Q: What is the target, and where is its site?

A: It is the beta subunit of an aromatic-ring-hydroxylating dioxygenase from unclassified Burkholderiales. The site is mostly helical, with some adjoining loops.

Q: The target sequence is: MEQTETLKTPATAAAQTATGKQIRHGEPVYNELMHFLIEEAHLLDSALYKQWVGLLAEDVMISMPVRQTVNRKRGDGRSQLCWLYDDKAALTFKALRYLGDSAWADDPPSRIRRMITNVRVHETKVPEEYLVQSYLQLQRNSGNQHNFTTFSARRDDIMRRSGTGWLIAQRDILVDQAVLGQPNLGFMI

The starting design, an 84-residue minibinder, is: SDEDEFFAAVKSGNALDIVEFLFDQVKENAKEQGLSKEKTREELEDMMDLLLDLFEKNPKRFNPDPKVDEEYLKKMIEEVLEEM

Predicted complex (target, then binder):
Amino acid sequence: MEQTETLKTPATAAAQTATGKQIRHGEPVYNELMHFLIEEAHLLDSALYKQWVGLLAEDVMISMPVRQTVNRKRGDGRSQLCWLYDDKAALTFKALRYLGDSAWADDPPSRIRRMITNVRVHETKVPEEYLVQSYLQLQRNSGNQHNFTTFSARRDDIMRRSGTGWLIAQRDILVDQAVLGQPNLGFMI
Amino acid sequence: SDEDEFFAAVKSGNALDIVEFLFDQVKENAKEQGLSKEKTREELEDMMDLLLDLFEKNPKRFNPDPKVDEEYLKKMIEEVLEEM
Repeated sequence: MEQTETLKTPATAAAQTATGKQIRHGEPVYNELMHFLIEEAHLLDSALYKQWVGLLAEDVMISMPVRQTVNRKRGDGRSQLCWLYDDKAALTFKALRYLGDSAWADDPPSRIRRMITNVRVHETKVPEEYLVQSYLQLQRNSGNQHNFTTFSARRDDIMRRSGTGWLIAQRDILVDQAVLGQPNLGFMI
Repeated sequence: SDEDEFFAAVKSGNALDIVEFLFDQVKENAKEQGLSKEKTREELEDMMDLLLDLFEKNPKRFNPDPKVDEEYLKKMIEEVLEEM
């Protein structure tokens, strides 16, 4: 089963097409979703991985498709190559790994800063779900070096309202540089 | 590698093997980094909560061992802290 599982790629969602009404900066839903993204980044930068898992919808899917193949086999290909394709169980195991072994992900004294910018919000056909597009720039300092390692990507999220809060229902990550595209990043995106 | 060992434990589906691997990793990390008992406890409790939820919600994907419950994991946490 694990070796023969059909890959479910949101390759049609290489980026979610923004077909609904745009929610402008300053409107209540925009402000709530911007705040959600800021708090998510804070949880990850603070290594609060249990709280971060709590932001995931039970049916979440996070993917990072191989950038060069997004347009190549859309018509007749059943599979899309992905650097990442994780459901909630897989994401929970990544969180567990980071809690249990900093050598896998992030040894002290590394410092990680996530900067989320250029946020755009659109309605979708599903009530209570919004398309949230953002740019991520992540910087990591390894302590003994005066250099920063950087990661840059666009993210297309489906955010689902849940009670008084929000859940990540889908995240598609387009990494800006395929040459650095080893998906074993040692940190959560 | 450590990642390969973790993946093998997850693939086995044996809840006890997964727990033992993860708690051994936390113990080694705590010793190497000089973490306080309070910080180490917080990390182990977060791990316990995630593991219990994961096993409860994915019973066919993992081969749950009735022995591995909250009381068992709390005992393992105290054993790790006593070794620090």

How are changes to the binder judged?

A: Every structure and effect comes from a prediction model, with no lab measurement. Each design is built on the best design so far and compared with it.

Q: Binder D49, in helix 3, forms a salt bridge with target K50, and loop residue N58 grazes target A89. Can D49W with N58T be regarded as beneficial?

A: No, it is predicted to be detrimental, and no reliable pose emerges. Tryptophan cannot pair with lysine's charge, which may contribute, but the changes are not separated.

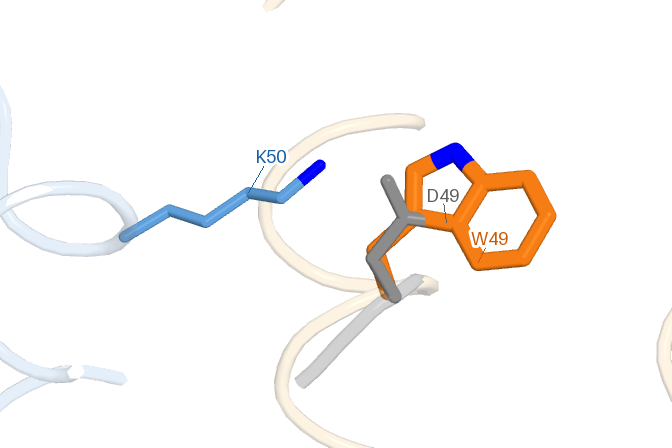
D49W near target K50, overlaid on the earlier pose, with the old side chain gray, the new one orange and the target blue. Only one of the repeated predictions is pictured each time, with dashes for its possible hydrogen bonds; the discussion ignores those that don't recur across predictions.

Q: Binder Q33, in helix 2, and L35, in the next loop, have no steady target contact. Suppose Q33D and L35R were present. Would this be a poorer binder?

A: No, it is predicted to be a far better one, and both changes carry forward. D33 brushes target S102 and D106, and R35 brushes L99 and S102. Such light contacts do not explain so large a gain.

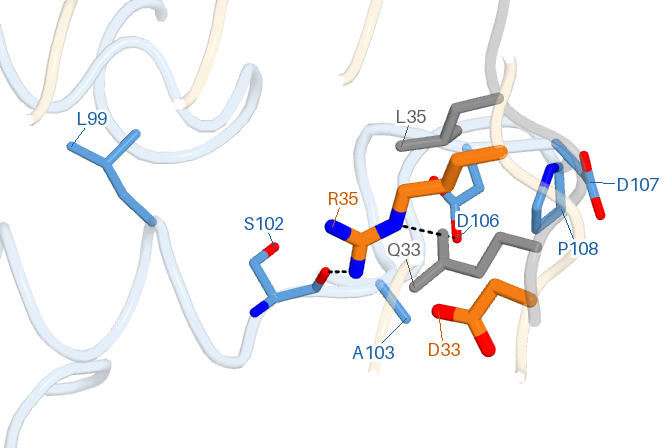
L35R and Q33D near target L99, S102 and D106.

Q: Binder M47, in helix 3, rests against target L96 and L99, and loop residue F62 against F93. Is M47E with F62W tolerated without loss of affinity?

A: No, predicted affinity drops sharply, with no dependable pose. A charge among leucines is probably costly, and the larger ring may also fit poorly.

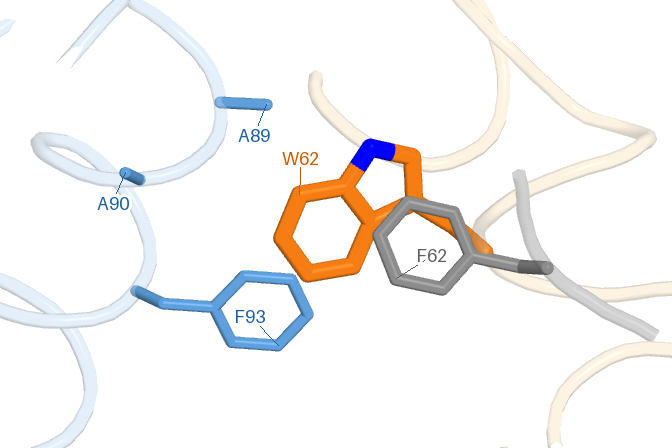
F62W near target A89, A90 and F93, overlaid on the earlier pose.

Q: In helix 3, binder E56 has no regular partner, while K57 forms a salt bridge with target E58. What do E56A and K57D do to complex formation?

A: They are predicted to leave it about the same. A56 stays clear of the target, and D57 sits near the like charge of E58, so that salt bridge seems dispensable. Neutral changes like these are not kept.

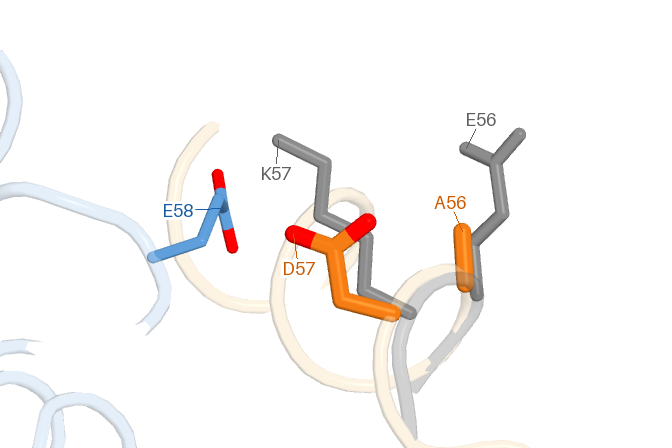
K57D and E56A with target E58.

Q: In the binder's loops, R35 skims target L99 and S102, and R61 forms a salt bridge with D87. How should the R35D, R61M design be ranked?

A: Level with the best design so far in predicted binding. D35 has no steady contact, and M61 lies against target A89. Neither arginine appears essential, so the earlier gain is hard to credit to R35's charge.

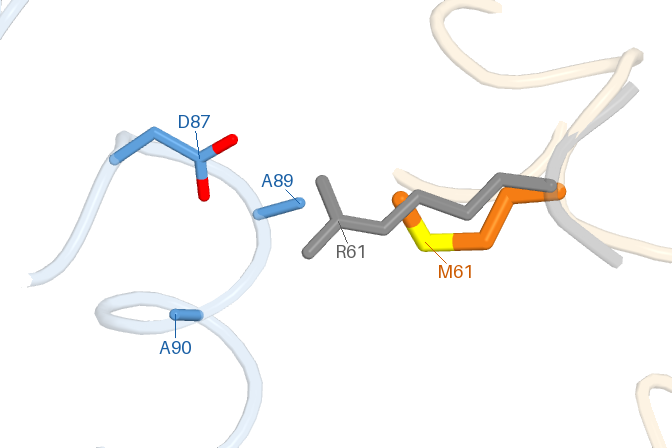
R61M near target D87, A89 and A90.

Q: In helix 1, binder F6 lies against target F93 and R97, while F7 has no lasting contact. Do F6Y and F7W compromise recognition?

A: No, predicted recognition improves, and both carry forward. Y6 keeps those neighbours and adds a hydrogen bond to the backbone of target F93, while W7 reaches F93 and K94. The added hydroxyl and the broader ring could each help.

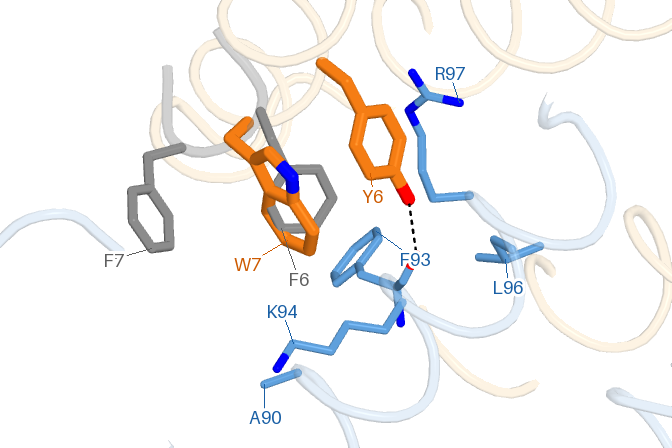
F6Y and F7W around target F93, K94 and R97.

Q: Binder I18, in helix 2, touches target F93, and M47 touches L96 and L99. Is I18E with M47R beneficial?

A: No, it is predicted to be highly detrimental. E18 leaves F93, R47 retains only L96, and the pose shifts. The binder also loses E3's salt bridge with target R97, Y6's hydrogen bond and W7's contact with K94. This nonpolar patch seems to reject charges of either sign, though neither change appears alone.

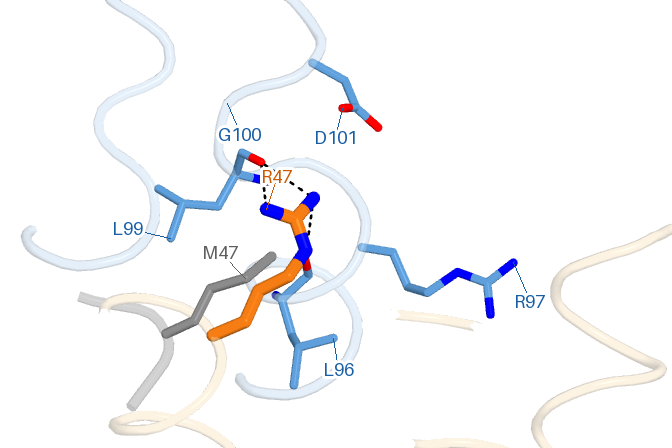
M47R near target L96 and L99.

Q: In helix 2, binder F21 grazes target R97, and Q25 hydrogen-bonds to it. With F21Y and Q25T, would this be a poorer binder?

A: Yes, a poorer one, as modelled. Neither new residue holds a target contact. Threonine may be too short to replace glutamine's hydrogen bond, though the tyrosine could share the blame.

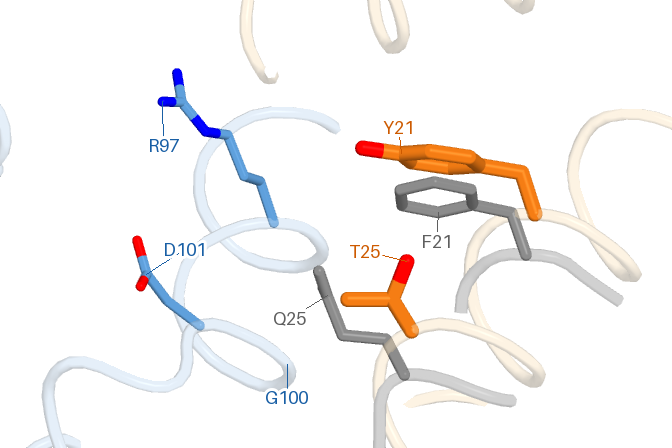
Q25T and F21Y near target R97, G100 and D101.

Q: Binder F21 lightly meets target R97, and D49 pairs with K50. Are F21R and D49E tolerated?

A: No, predicted affinity is lost. E49 preserves the salt bridge, but R21 makes no steady contact, and the binder loses Y6's hydrogen bond and L54's contact with target F93. Arginine may be unwelcome near target R97, although the longer acid is not cleared.

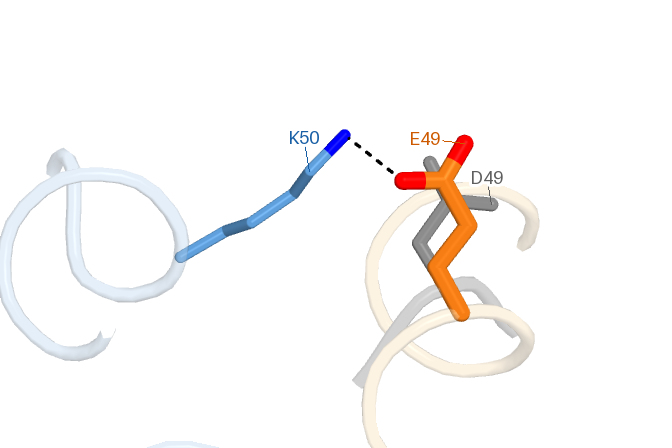
D49E with target K50.

Q: In helix 3, binder E43 lies against target W104, and M47 against L96 and L99. What is the outcome of E43I with M47I for complex formation?

A: It is predicted to be favoured, and both changes carry forward. I47 keeps both leucines, and I43 brushes target L99 and S102. Binder D53 also no longer sits near the like charge of target E58. Nonpolar side chains plausibly suit this patch, but the credit cannot be divided.

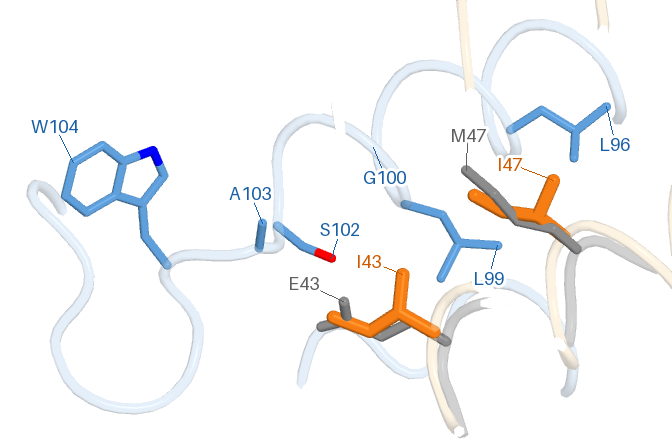
M47I and E43I near target L96, L99, S102 and W104.

Q: Binder E3, in helix 1, forms a salt bridge with target R97, while E32, in helix 2, has no steady partner. Where does the E3D, E32K design rank?

A: Level with the best design so far, by prediction. The shorter acid still reaches R97, and K32 stays off the target, which probably explains the tie.

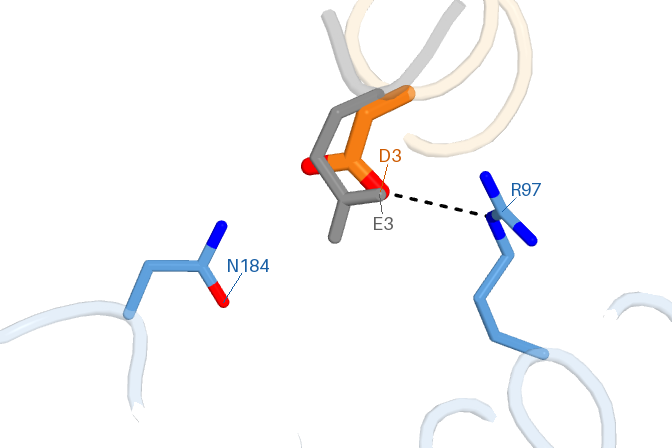
E3D near target R97 and N184.

Q: In helix 3, binder K39 skims target A105 and D106, and L54 sits against A89, T92 and F93. Do K39L and L54M compromise recognition?

A: No, predicted recognition is unaffected. L39 settles against A105 and D106, while M54 keeps T92 and F93 but not A89. Binder D49 also packs less against target K50. Small gains and losses may cancel.

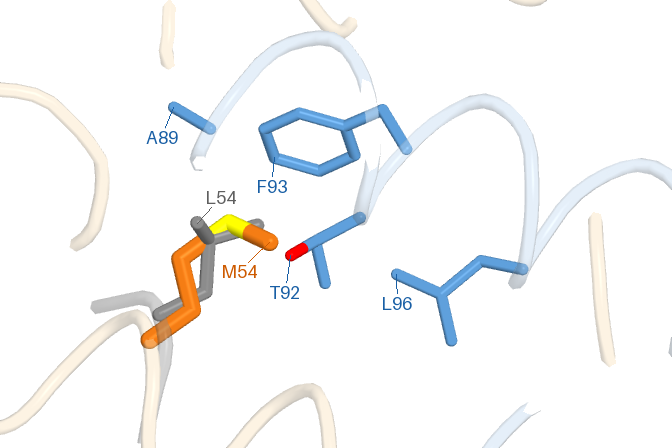
L54M near target A89, T92 and F93.

Q: In helix 2, binder L22 touches target L96, and Q25 now lies against G100. Can L22A with Q25K be regarded as beneficial?

A: No, it is predicted to be strongly detrimental. A22 cannot reach L96, and K25 only grazes G100. Binder I43 gains target A103, but Y6's hydrogen bond goes, as do the contacts of W7 with target K94 and F21 with R97. Alanine probably leaves a hydrophobic gap, and lysine may add to the harm.

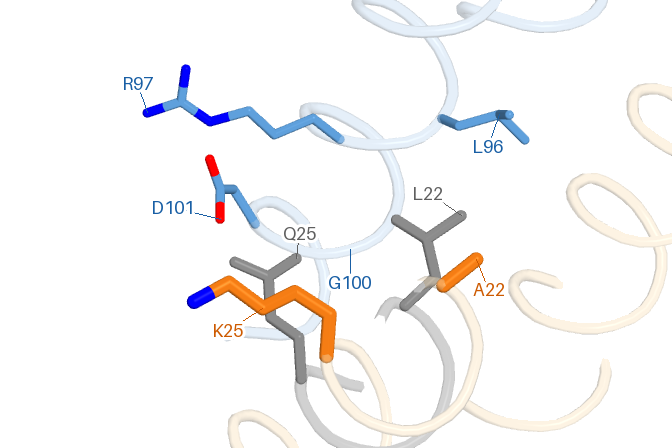
Q25K and L22A near target L96, R97 and G100.

Q: Binder E3 pairs with target R97, and E32 is off the interface. Suppose E3W and E32I were present. Would binding be poorer?

A: No, it is expected to be about as good as before. W3 lies across target R97, G100 and D101, while I32 finds no partner. Binder W7 gains R97, but F21 loses it and Q25 loses G100. Ring packing may substitute for the salt bridge.

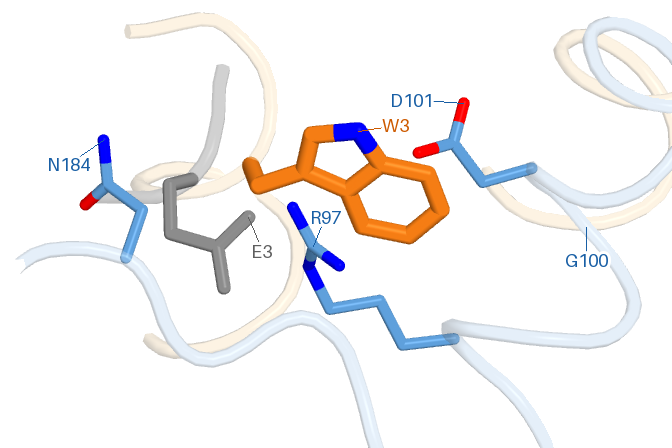
E3W near target R97, G100 and D101.

Q: Binder R35 now brushes target S102 through A105, and I43 brushes L99 and S102. Are R35K and I43V tolerated?

A: Yes, with predicted affinity essentially unchanged. Both new side chains rest against target W104. These conservative swaps suggest that this edge accepts several arrangements.

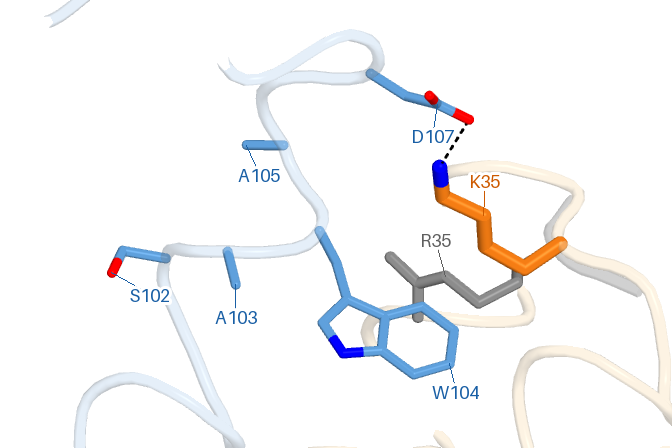
R35K near target S102, A103, W104 and A105.

Q: Binder K39 grazes target A105 and D106, while K57 pairs with E58 but lies near the like charge of K88. What do K39E and K57L do to complex formation?

A: They are predicted to leave it unaffected. E39 skims target W104, and L57 skims E58 and A89. Binder F62 gains target A89, while I18 loses F93. Again, neither lysine seems necessary.

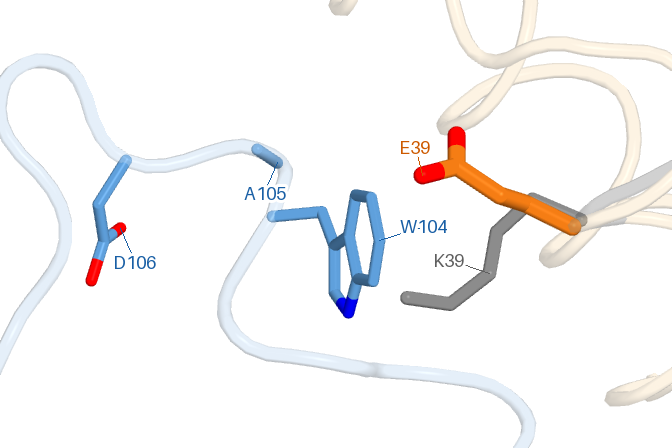
K39E near target W104, A105 and D106.

Q: In helix 1, binder E3 pairs with target R97, and V10 touches F93. How should the E3D, V10I design be ranked?

A: Below the best design so far in predicted binding. D3 and I10 keep those partners, but binder W7 loses target K94 and F21 loses R97. Since E3D was neutral alongside E32K, V10I is the likelier cause, perhaps through crowding beside F93.

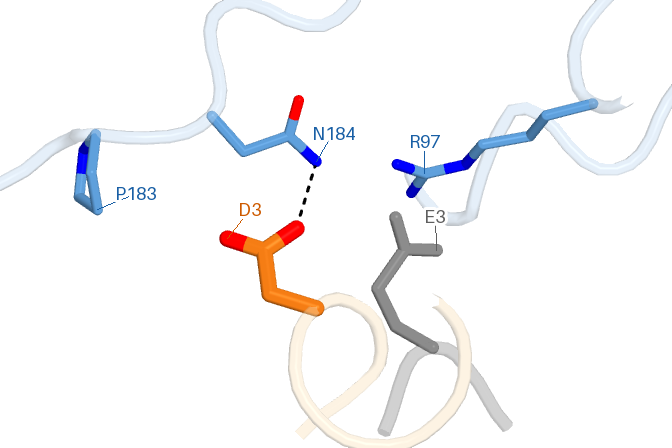
E3D near target R97, P183 and N184.

Q: Which design is best overall?

A: The one combining F6Y, F7W, Q33D, L35R, E43I and M47I. Its modelled interface is confident, and its predicted binding is far better than the start's.

Its sequence is: SDEDEYWAAVKSGNALDIVEFLFDQVKENAKEDGRSKEKTREILEDIMDLLLDLFEKNPKRFNPDPKVDEEYLKKMIEEVLEEM

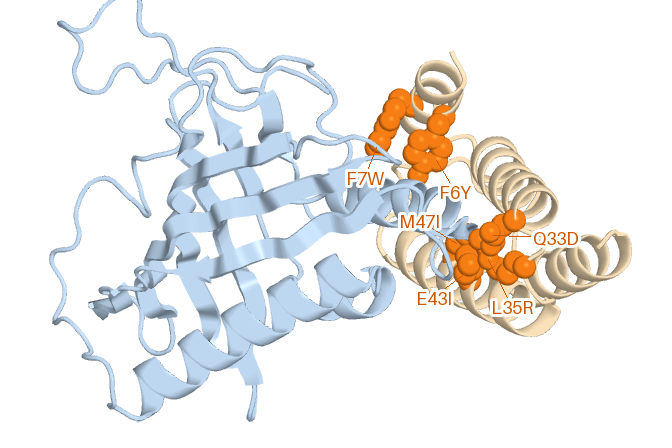
The final complex, with the target pale blue, the binder pale orange and the changed side chains as orange spheres.

Q: What does this target want from a binder?

A: The predictions favour nonpolar cover for target F93, L96 and L99. Binder Y6, W7, V10, I18, L54 and F62 surround F93, with tyrosine also hydrogen-bonding to its backbone. Aliphatic L22, I47, L50 and L51 cover L96, and I47 reaches L99. Alongside them, the predictions favour keeping binder F21 and Q25 by target R97 and G100, and D49 by K50. The D33 and R35 pair accompanies the largest gain, for unclear reasons.

Binder positions 3, 32, 35, 39, 57 and 61 accept varied side chains, and the salt bridges at 3, 57 and 61 appear replaceable. The predictions argue against charges at 18, 21 or 47, a small residue at 22 and extra bulk at 10, though each of these lessons rests on paired changes.